# Editing a nanobody against NosL

The target is the nitrous oxide reductase accessory protein NosL, from Pseudomonadota.

Target sequence: MKRRLFLAGLGAACCSRLLHAQALPKPDRKDLCPVCGMLVAKYPNWLATIVWPDGHAHFFDGAKDMFKFLQDLPKYAPGHRAGEISRILVTDFYNLERIDARQAWYVIGSDVYGPMGHEFVPLASKADAGDFQKEHKGRSVLAFDQISPALVAQVDAGKF

Starting nanobody, numbered sequentially along the chain: QVQLQESGGGLVQAGGSLRLSCAASAALSDFQFIGWYRQAPGKERAAAAAAFISGRIRAADSVKGRFTISRDNAKNTVYLQMNSLKPEDTAVYYCAALSRYEPGKTYWGQGTQVTVSS

The two are predicted to dock like this:
């Protein structure tokens, strides 16, 4: 079932209490990153996701573009506010699973590149990020709230 | 273009074993990781096991202790030994590899069906 088009015509009153946004949304084949325009489904181990309260989602081919989006909602999602966001998810490099972006740790300046080049590589724990940093010559380990727009621009340009 | 070709899927009784193979058309050292994802009917595709270029081996909690990933570098092949199979292991298993050289590029096999009967 692509998105929620099919559900519009069915017994709405009974089912609405059961249709809250519990399921983790996934991109379909045609979904594009709203920042770079690339097909997200081509890069599933780089997937980042923003889920809104009504259950719709934006998908990204890496954490870097997710941060660009979050840091300029008037440009990318006019009428939306960051405080509305239900979930923010990134893909843990080692477990290859989606994890809470706000609890993840990010390594920059490593020898692991994302679809758009230099990347914030997400790890589920500080310990895993430290291991990744050593294994891949990472320059810095950062928490979510340490990632400023200026840092995103520097990473994008390969200027660490 | 790297190609990944899986083999070894099939029907097996619960408690049984299967060994999946994934033959790559490039050296295994060309990948940041190579491993298996699986997709059960009606479920999201999820990583099952992977071998990383650093030597790190990772298996999902649901298969830890039952699935073992190994490799033969001379044959550019990775193996998934699946033991103590359960009906919930029924899925299409896809070989996947993250390129070291093409930024962000993941190569995928066509998938092989594993069916575990009660």
């Amino acid at each position: 079932m692509k998105r929620r088009l099919f559900l519009a015509g069915l017994g709405a009153a009974c089912c609405s209490r059961l249709l809250h946004a519990q399921a983790l949304p996934k991109p379909d084949r045609k979904d594009l990153c709203p920042v770079c325009g690339m097909l997200v489904a081509k890069y599933p181990n780089w997937l980042a996701t923003i889920v809104w309260p009504d259950g719709h989602a934006h998908f990204f081919d890496g954490a870097k573009d997710m941060f660009k989006f979050l840091q300029d909602l008037p440009k990318y999602a006019p009428g939306h506010r960051a405080g509305e966001i239900s979930r923010i998810l990134v893909t843990d490099f080692y477990n290859l699973e989606r994890i809470d972006a706000r609890q993840a740790w990010y390594v920059i300046g490593s020898d692991v590149y994302g679809p758009m080049g230099h990347e914030f590589v997400p790890l589920a724990s500080k310990a895993d990020a430290g291991d990744f940093q050593k294994e891949h010559k990472g320059r810095s380990v950062l928490a979510f709230d340490q990632i400023s727009p200026a840092l995103v621009a520097q990473v994008d340009a390969g200027k660490f | 273009q790297v190609q990944l070709q899986e083999s070894g899927g099939g029907l097996v009784q619960a408690g049984g074993s299967l060994r999946l193979s994934c033959a790559a058309s490039a050296a295994l050292s060309d990948f940041q990781f190579i491993g298996w994802y699986r997709q059960a009917p009606g479920k999201e595709r999820a990583a099952a096991a992977a071998a990383f270029i650093s030597g790190r081996i990772r298996a999902a909690d649901s298969v830890k202790g039952r699935f073992t990933i190994s490799r033969d570098n001379a044959k550019n092949t990775v193996y998934l030994q699946m033991n103590s199979l359960k009906p919930e292991d029924t899925a299409v298993y896809y070989c996947a590899a993250l390129s070291r050289y093409e930024p962000g590029k993941t190569y995928w096999g066509q998938g092989t069906q594993v069916t575990v009967s009660s």

Every structure and binding outcome here comes from computation, not from experiment.

## 1. Proline 103 to arginine

The starting nanobody is the first reference. Its Pro103, in the CDR3 loop, grazes target Tyr113, Gly114 and Pro115. Arginine is predicted to destabilize the complex greatly. The mutant docks differently, with Arg103 forming salt bridges to target Asp54 and Glu84, so the charge may favor a competing site.

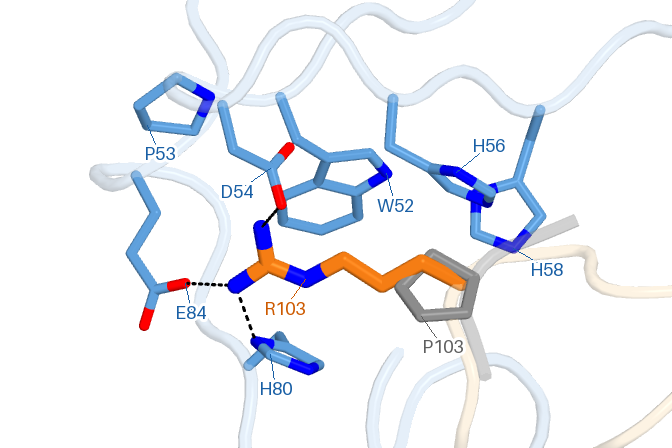
Proline 103 (gray) to arginine (orange), with the old binder overlaid on the mutant's pose and target residues including Trp52, Asp54, His80 and Glu84 in blue. Each close-up shows one of several predicted models, with close polar atoms joined by dashes; some don't hold up in repeat predictions, and the text doesn't count them.

## 2. Arginine 56 to tyrosine

In CDR2, Arg56 rests against target Tyr94 and forms salt bridges with Asp128 and Asp131. Tyrosine is predicted to destabilize the complex. The pose changes and Tyr56 finds no lasting partner, probably because a neutral ring cannot replace the charge pairing.

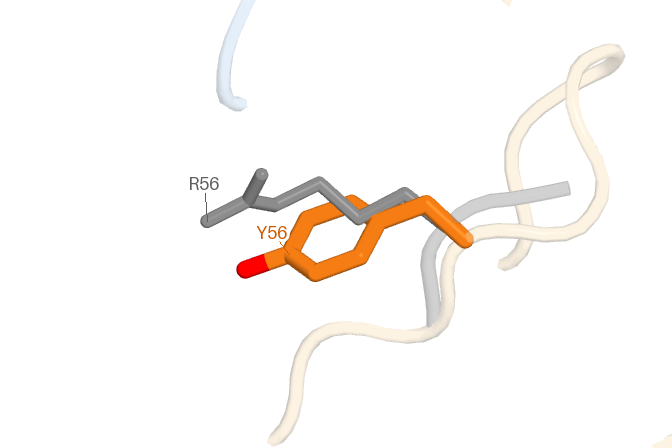
Arginine 56 to tyrosine, with the old binder overlaid on the mutant's pose.

## 3. Arginine 56 to methionine

The same arginine, beside target Tyr94, Asp128 and Asp131, becomes a flexible, uncharged methionine. This is predicted to destabilize the complex severely. No reliable pose emerges, which suggests that length without charge is insufficient here.

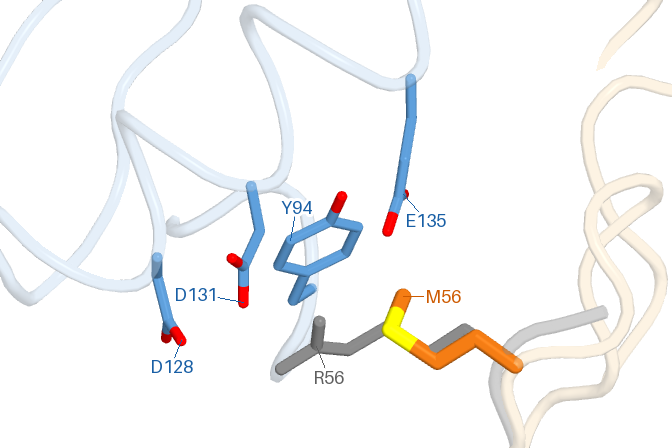
Arginine 56 to methionine, overlaid on the reference pose near target Tyr94, Asp128, Asp131 and Glu135.

## 4. Glycine 104 to leucine

Gly104 in CDR3 shares a backbone-to-backbone hydrogen bond with target Tyr113. Leucine is predicted to destabilize the complex greatly. The mutant has no dependable placement, perhaps because so close an approach leaves no room for a side chain.

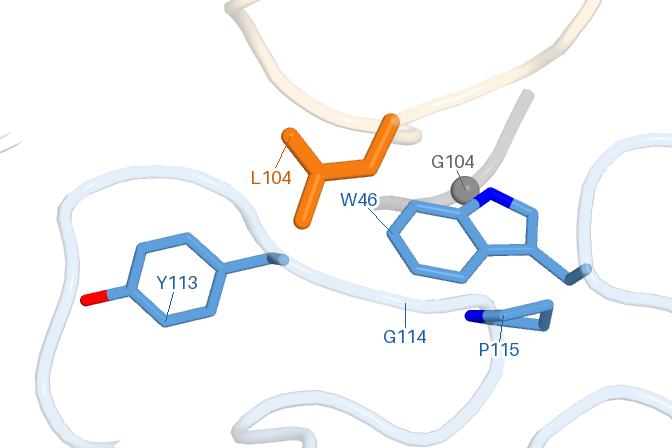
Glycine 104 to leucine, overlaid on the reference pose near target Trp46, Tyr113, Gly114 and Pro115.

## 5. Phenylalanine 33 to tyrosine

Phe33 in CDR1 lies against target Asn45 and Leu96. Adding a hydroxyl is predicted to stabilize the complex, and this mutant becomes the reference.

Tyr33 keeps both contacts and adds a hydrogen bond to Asn45, which binder Leu98 now also touches. These gains apparently outweigh two lost framework contacts, from Glu44 to target Arg98 and from Trp108 to target Pro44.

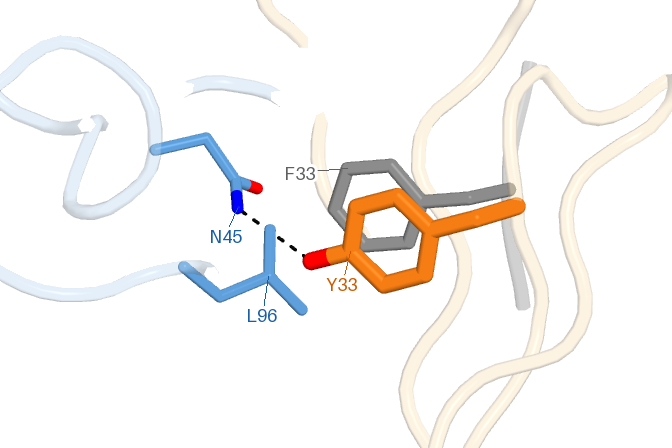
Phenylalanine 33 to tyrosine, with target Asn45 and Leu96.

## 6. Proline 103 to arginine, alongside Tyr33

Binder Pro103 now brushes target Tyr43, Tyr113, Gly114 and Pro115. In this background, arginine is predicted to stabilize the complex, and the reference takes on both edits.

Arg103 lies against target Tyr113 and Gly117. Binder Glu44 regains its salt bridge, Arg58 gains a hydrogen bond to target Asn95, and Arg56 trades target Asp128 for Glu135. The contrast with mutant 1 shows that an edit depends on its background: Tyr33 may anchor the pose enough for arginine to help locally.

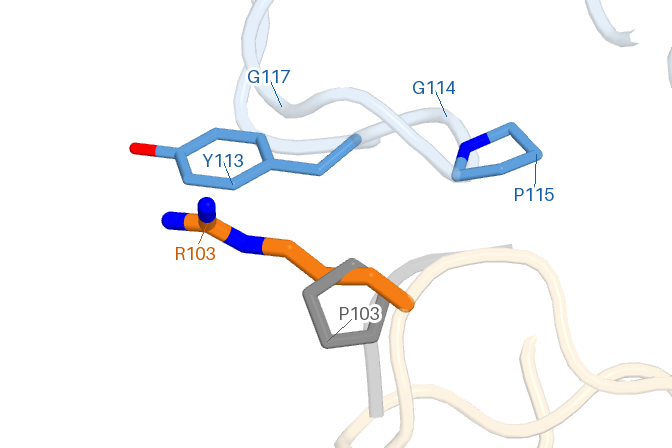
Proline 103 to arginine, with target Tyr113, Gly114, Pro115 and Gly117.

## 7. Glycine 104 to valine

Binder Gly104 now skims target Lys42, Tyr43, Trp46 and Tyr113 through Pro115. Valine is predicted to destabilize the complex severely. As with leucine, no convincing pose results. The loop probably needs glycine's small size or its backbone freedom.

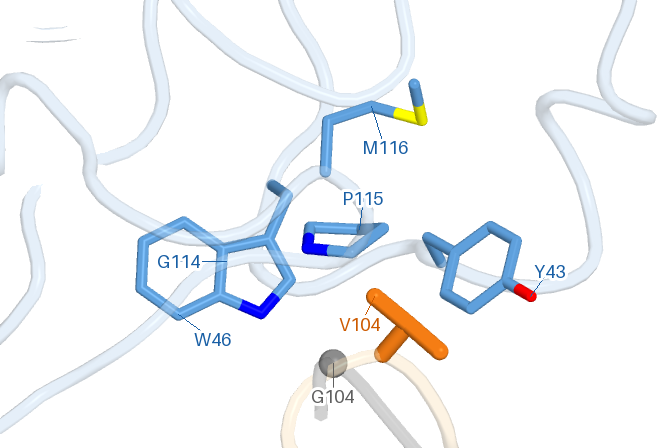
Glycine 104 to valine, overlaid on the reference pose near target Tyr43, Trp46, Gly114 and Pro115.

## 8. Lysine 105 to valine

Lys105 in CDR3 makes only glancing contact with target Tyr43. The edit is predicted to destabilize the complex. Val105 touches Tyr43 just as lightly, so the contacts do not explain the loss.

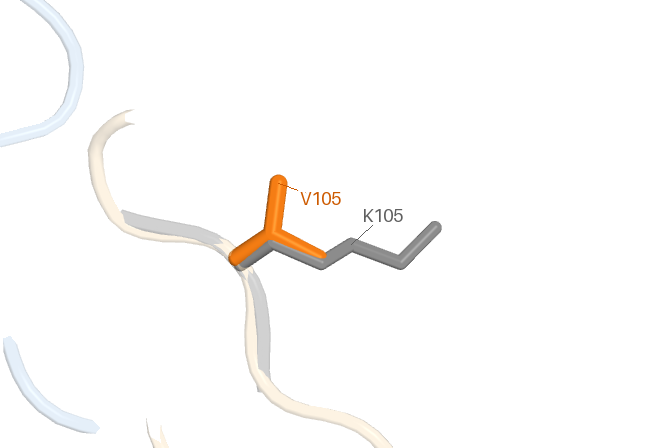
Lysine 105 to valine on the binder.

## 9. Arginine 58 to tyrosine

In CDR2, Arg58 leans on target Tyr94, hydrogen-bonds to Asn95 and forms a salt bridge with Asp128. Predicted stability is about unchanged with tyrosine, and the reference keeps arginine. Tyr58 rests on target Asn95. Binder Arg56 takes over target Asp128 while releasing Glu135, and binder Phe52 reaches target Leu96, so neighbors may compensate.

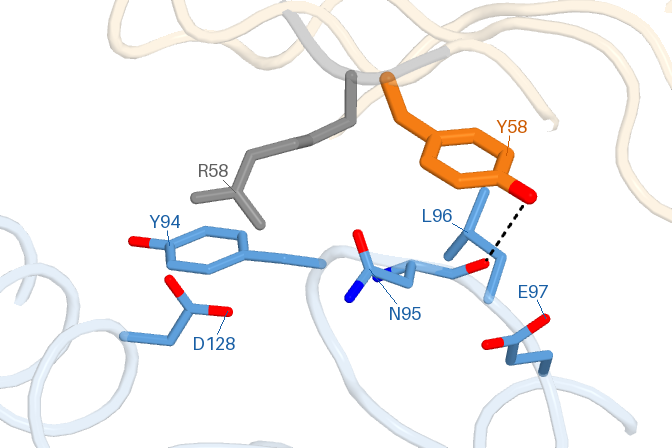
Arginine 58 to tyrosine, with target Tyr94, Asn95, Leu96 and Asp128.

## 10. Arginine 103 to tryptophan

Binder Arg103 lies along target Tyr113 and Gly117. Tryptophan is predicted to destabilize the complex greatly. The docking becomes uncertain, possibly because a broad, rigid ring cannot follow the surface as arginine does.

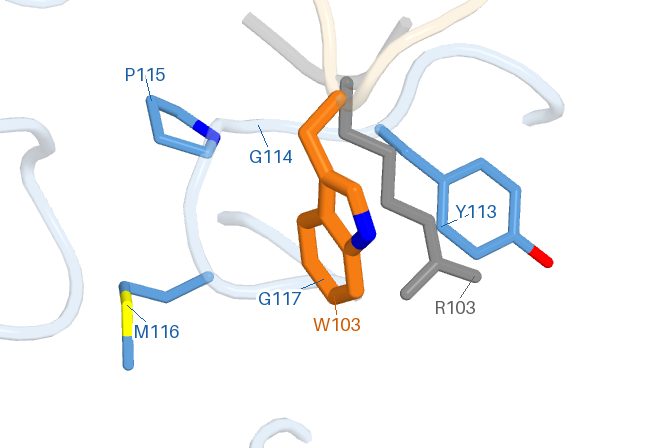
Arginine 103 to tryptophan, with target Tyr113 through Gly117.

## 11. Tyrosine 33 to histidine

Binder Tyr33 contacts target Leu96 and hydrogen-bonds to Asn45. Histidine is predicted to destabilize the complex sharply. His33 meets target Phe93 instead, and binder Leu98 loses Asn45. The smaller ring probably cannot span tyrosine's partners.

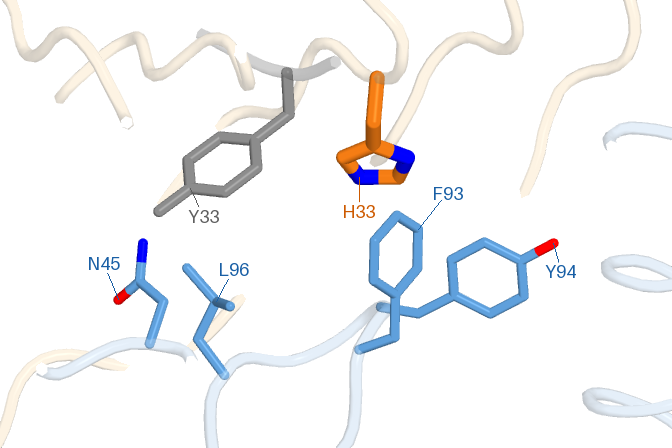
Tyrosine 33 to histidine, with target Asn45, Phe93, Tyr94 and Leu96.

## 12. Phenylalanine 52 to methionine

Phe52 in CDR2 sits against target Phe93 and Tyr94. Removing its ring is predicted to destabilize the complex greatly. Met52 holds no steady contact, the pose shifts, and binder Tyr33 loses its packing against target Asn45 and Leu96. This aromatic patch seems to need a flat ring as well as hydrophobicity.

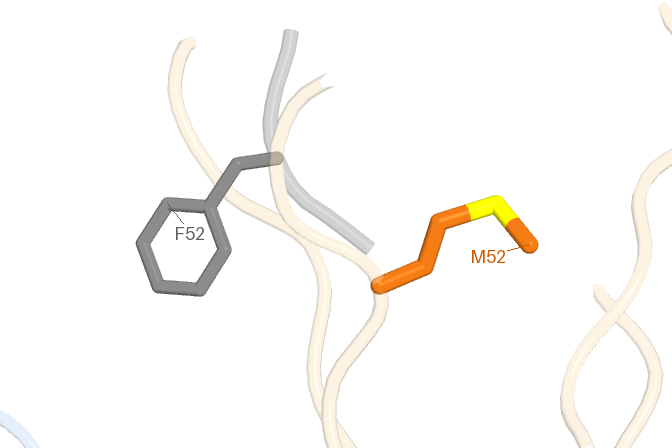
Phenylalanine 52 to methionine, with the old binder overlaid on the mutant's pose.

## 13. Leucine 98 to asparagine

Leu98 in CDR3 presses against target Asn45. Asparagine, though similar in size, is predicted to destabilize the complex severely. No trustworthy pose is found. Burying a polar amide may cost more than any new hydrogen bond returns.

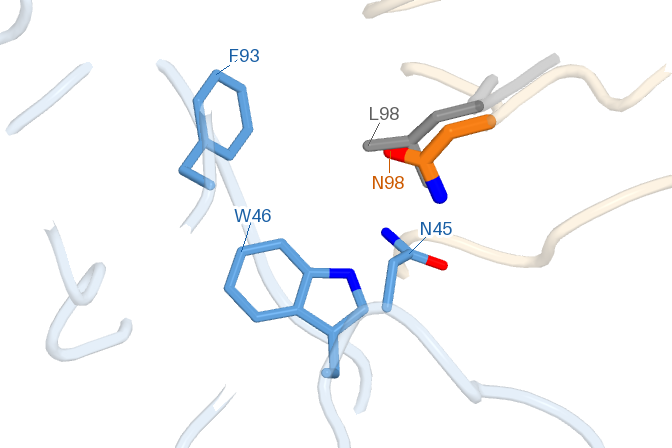
Leucine 98 to asparagine, with target Asn45, Trp46 and Phe93.

## 14. Tyrosine 33 to threonine

This edit keeps a hydroxyl but removes the ring that meets target Asn45 and Leu96. It is predicted to destabilize the complex greatly. Thr33 only grazes target Phe93, although binder Trp108 recovers target Pro44. The hydroxyl likely helps only when a ring carries it out to Asn45.

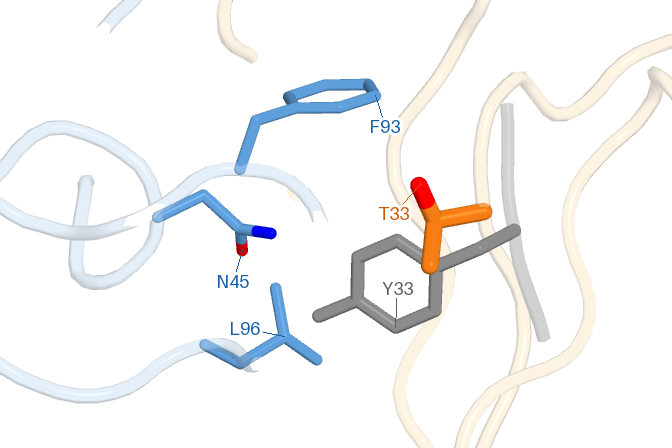
Tyrosine 33 to threonine, with target Asn45, Phe93 and Leu96.

## 15. Glutamine 32 to arginine

Gln32 in CDR1 lightly touches target Phe93, Asp111, Val112 and His136. Arginine is predicted to destabilize the complex sharply. Arg32 gains a salt bridge to Asp111 and a hydrogen bond to its backbone, but the pose shifts and binder Tyr33 loses target Asn45 and Leu96. The new charge pair apparently costs a more valuable anchor.

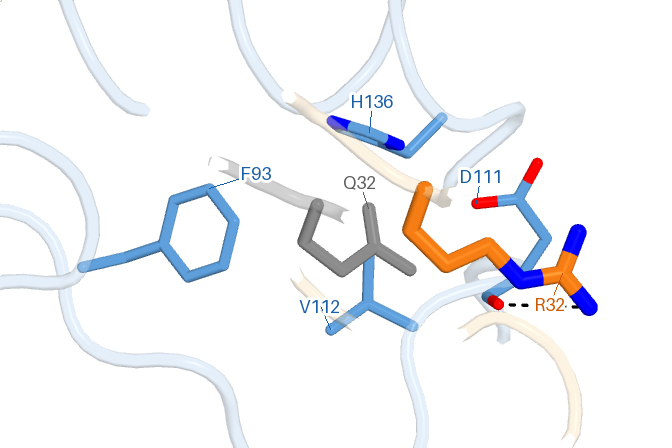
Glutamine 32 to arginine, with target Phe93, Asp111, Val112 and His136.

## 16. Serine 54 to glutamine

Ser54 in CDR2 sits against target Glu135 and hydrogen-bonds to it. The edit is predicted to destabilize the complex greatly. The mutant's pose is unresolved, and glutamine may be too long for this close contact.

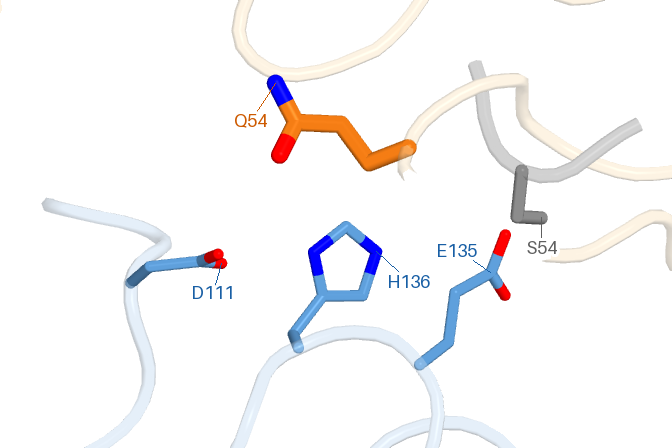
Serine 54 to glutamine, with target Asp111, Glu135 and His136.

## 17. Arginine 103 to isoleucine

A branched hydrocarbon replaces binder Arg103 beside target Tyr113 and Gly117. This is predicted to destabilize the complex severely, and no reliable pose remains. Together with tryptophan, it suggests that hydrophobic bulk cannot replace arginine's flexible reach or charge.

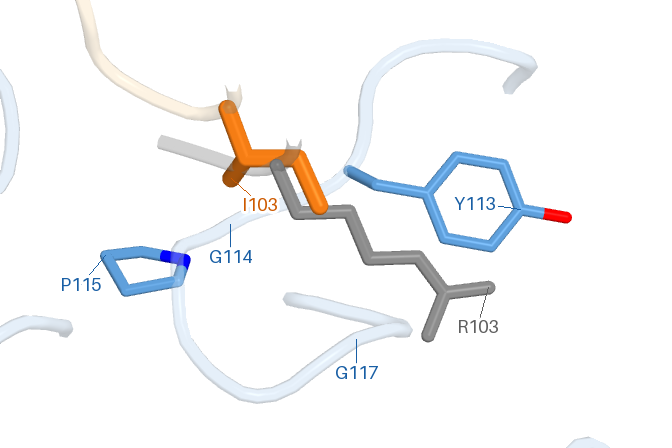
Arginine 103 to isoleucine, with target Tyr113 through Gly117.

## What NosL wants from a binder

The best design is mutant 6, carrying phenylalanine 33 to tyrosine and proline 103 to arginine. Its interface is confidently modelled, and its complex is predicted to be far more stable than the starting one.

Final sequence: QVQLQESGGGLVQAGGSLRLSCAASAALSDFQYIGWYRQAPGKERAAAAAAFISGRIRAADSVKGRFTISRDNAKNTVYLQMNSLKPEDTAVYYCAALSRYERGKTYWGQGTQVTVSS

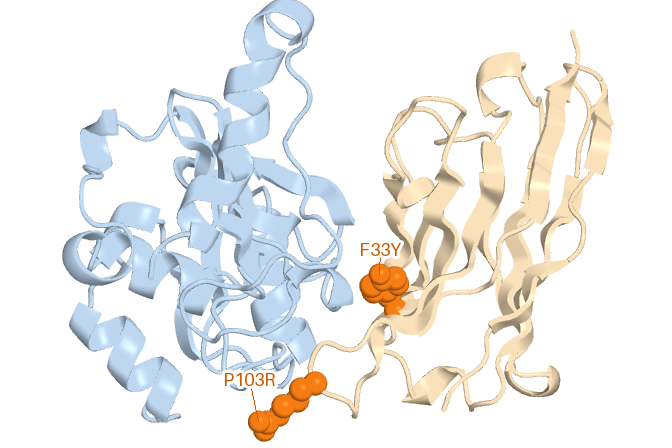
The final complex, with the target pale blue, the binder pale orange and its edited Tyr33 and Arg103 side chains as orange spheres.

The predictions favor aromatic and hydrophobic packing at three binder positions: tyrosine at 33 against target Asn45 and Leu96, phenylalanine at 52 against target Phe93 and Tyr94, and leucine at 98 against target Asn45. Facing the target's acidic Asp128, Asp131 and Glu135, they favor a small hydrogen-bonding serine at 54 and arginine at 56, while 58 accepts arginine or tyrosine. In CDR3 they prefer glycine at 104, lysine over valine at 105 and, provided Tyr33 is present, arginine at 103. Binder Tyr37, Glu44, Ala47 and Thr106 also make contacts but remain untested.

The predictions argue against smaller side chains at 33, losing the ring at 52 or the charge at 56, a polar amide at 98, added bulk at 54 or 104, and large hydrophobic residues at 103. They also disfavor new salt bridges that come at the expense of the established pose, as with arginine at 32.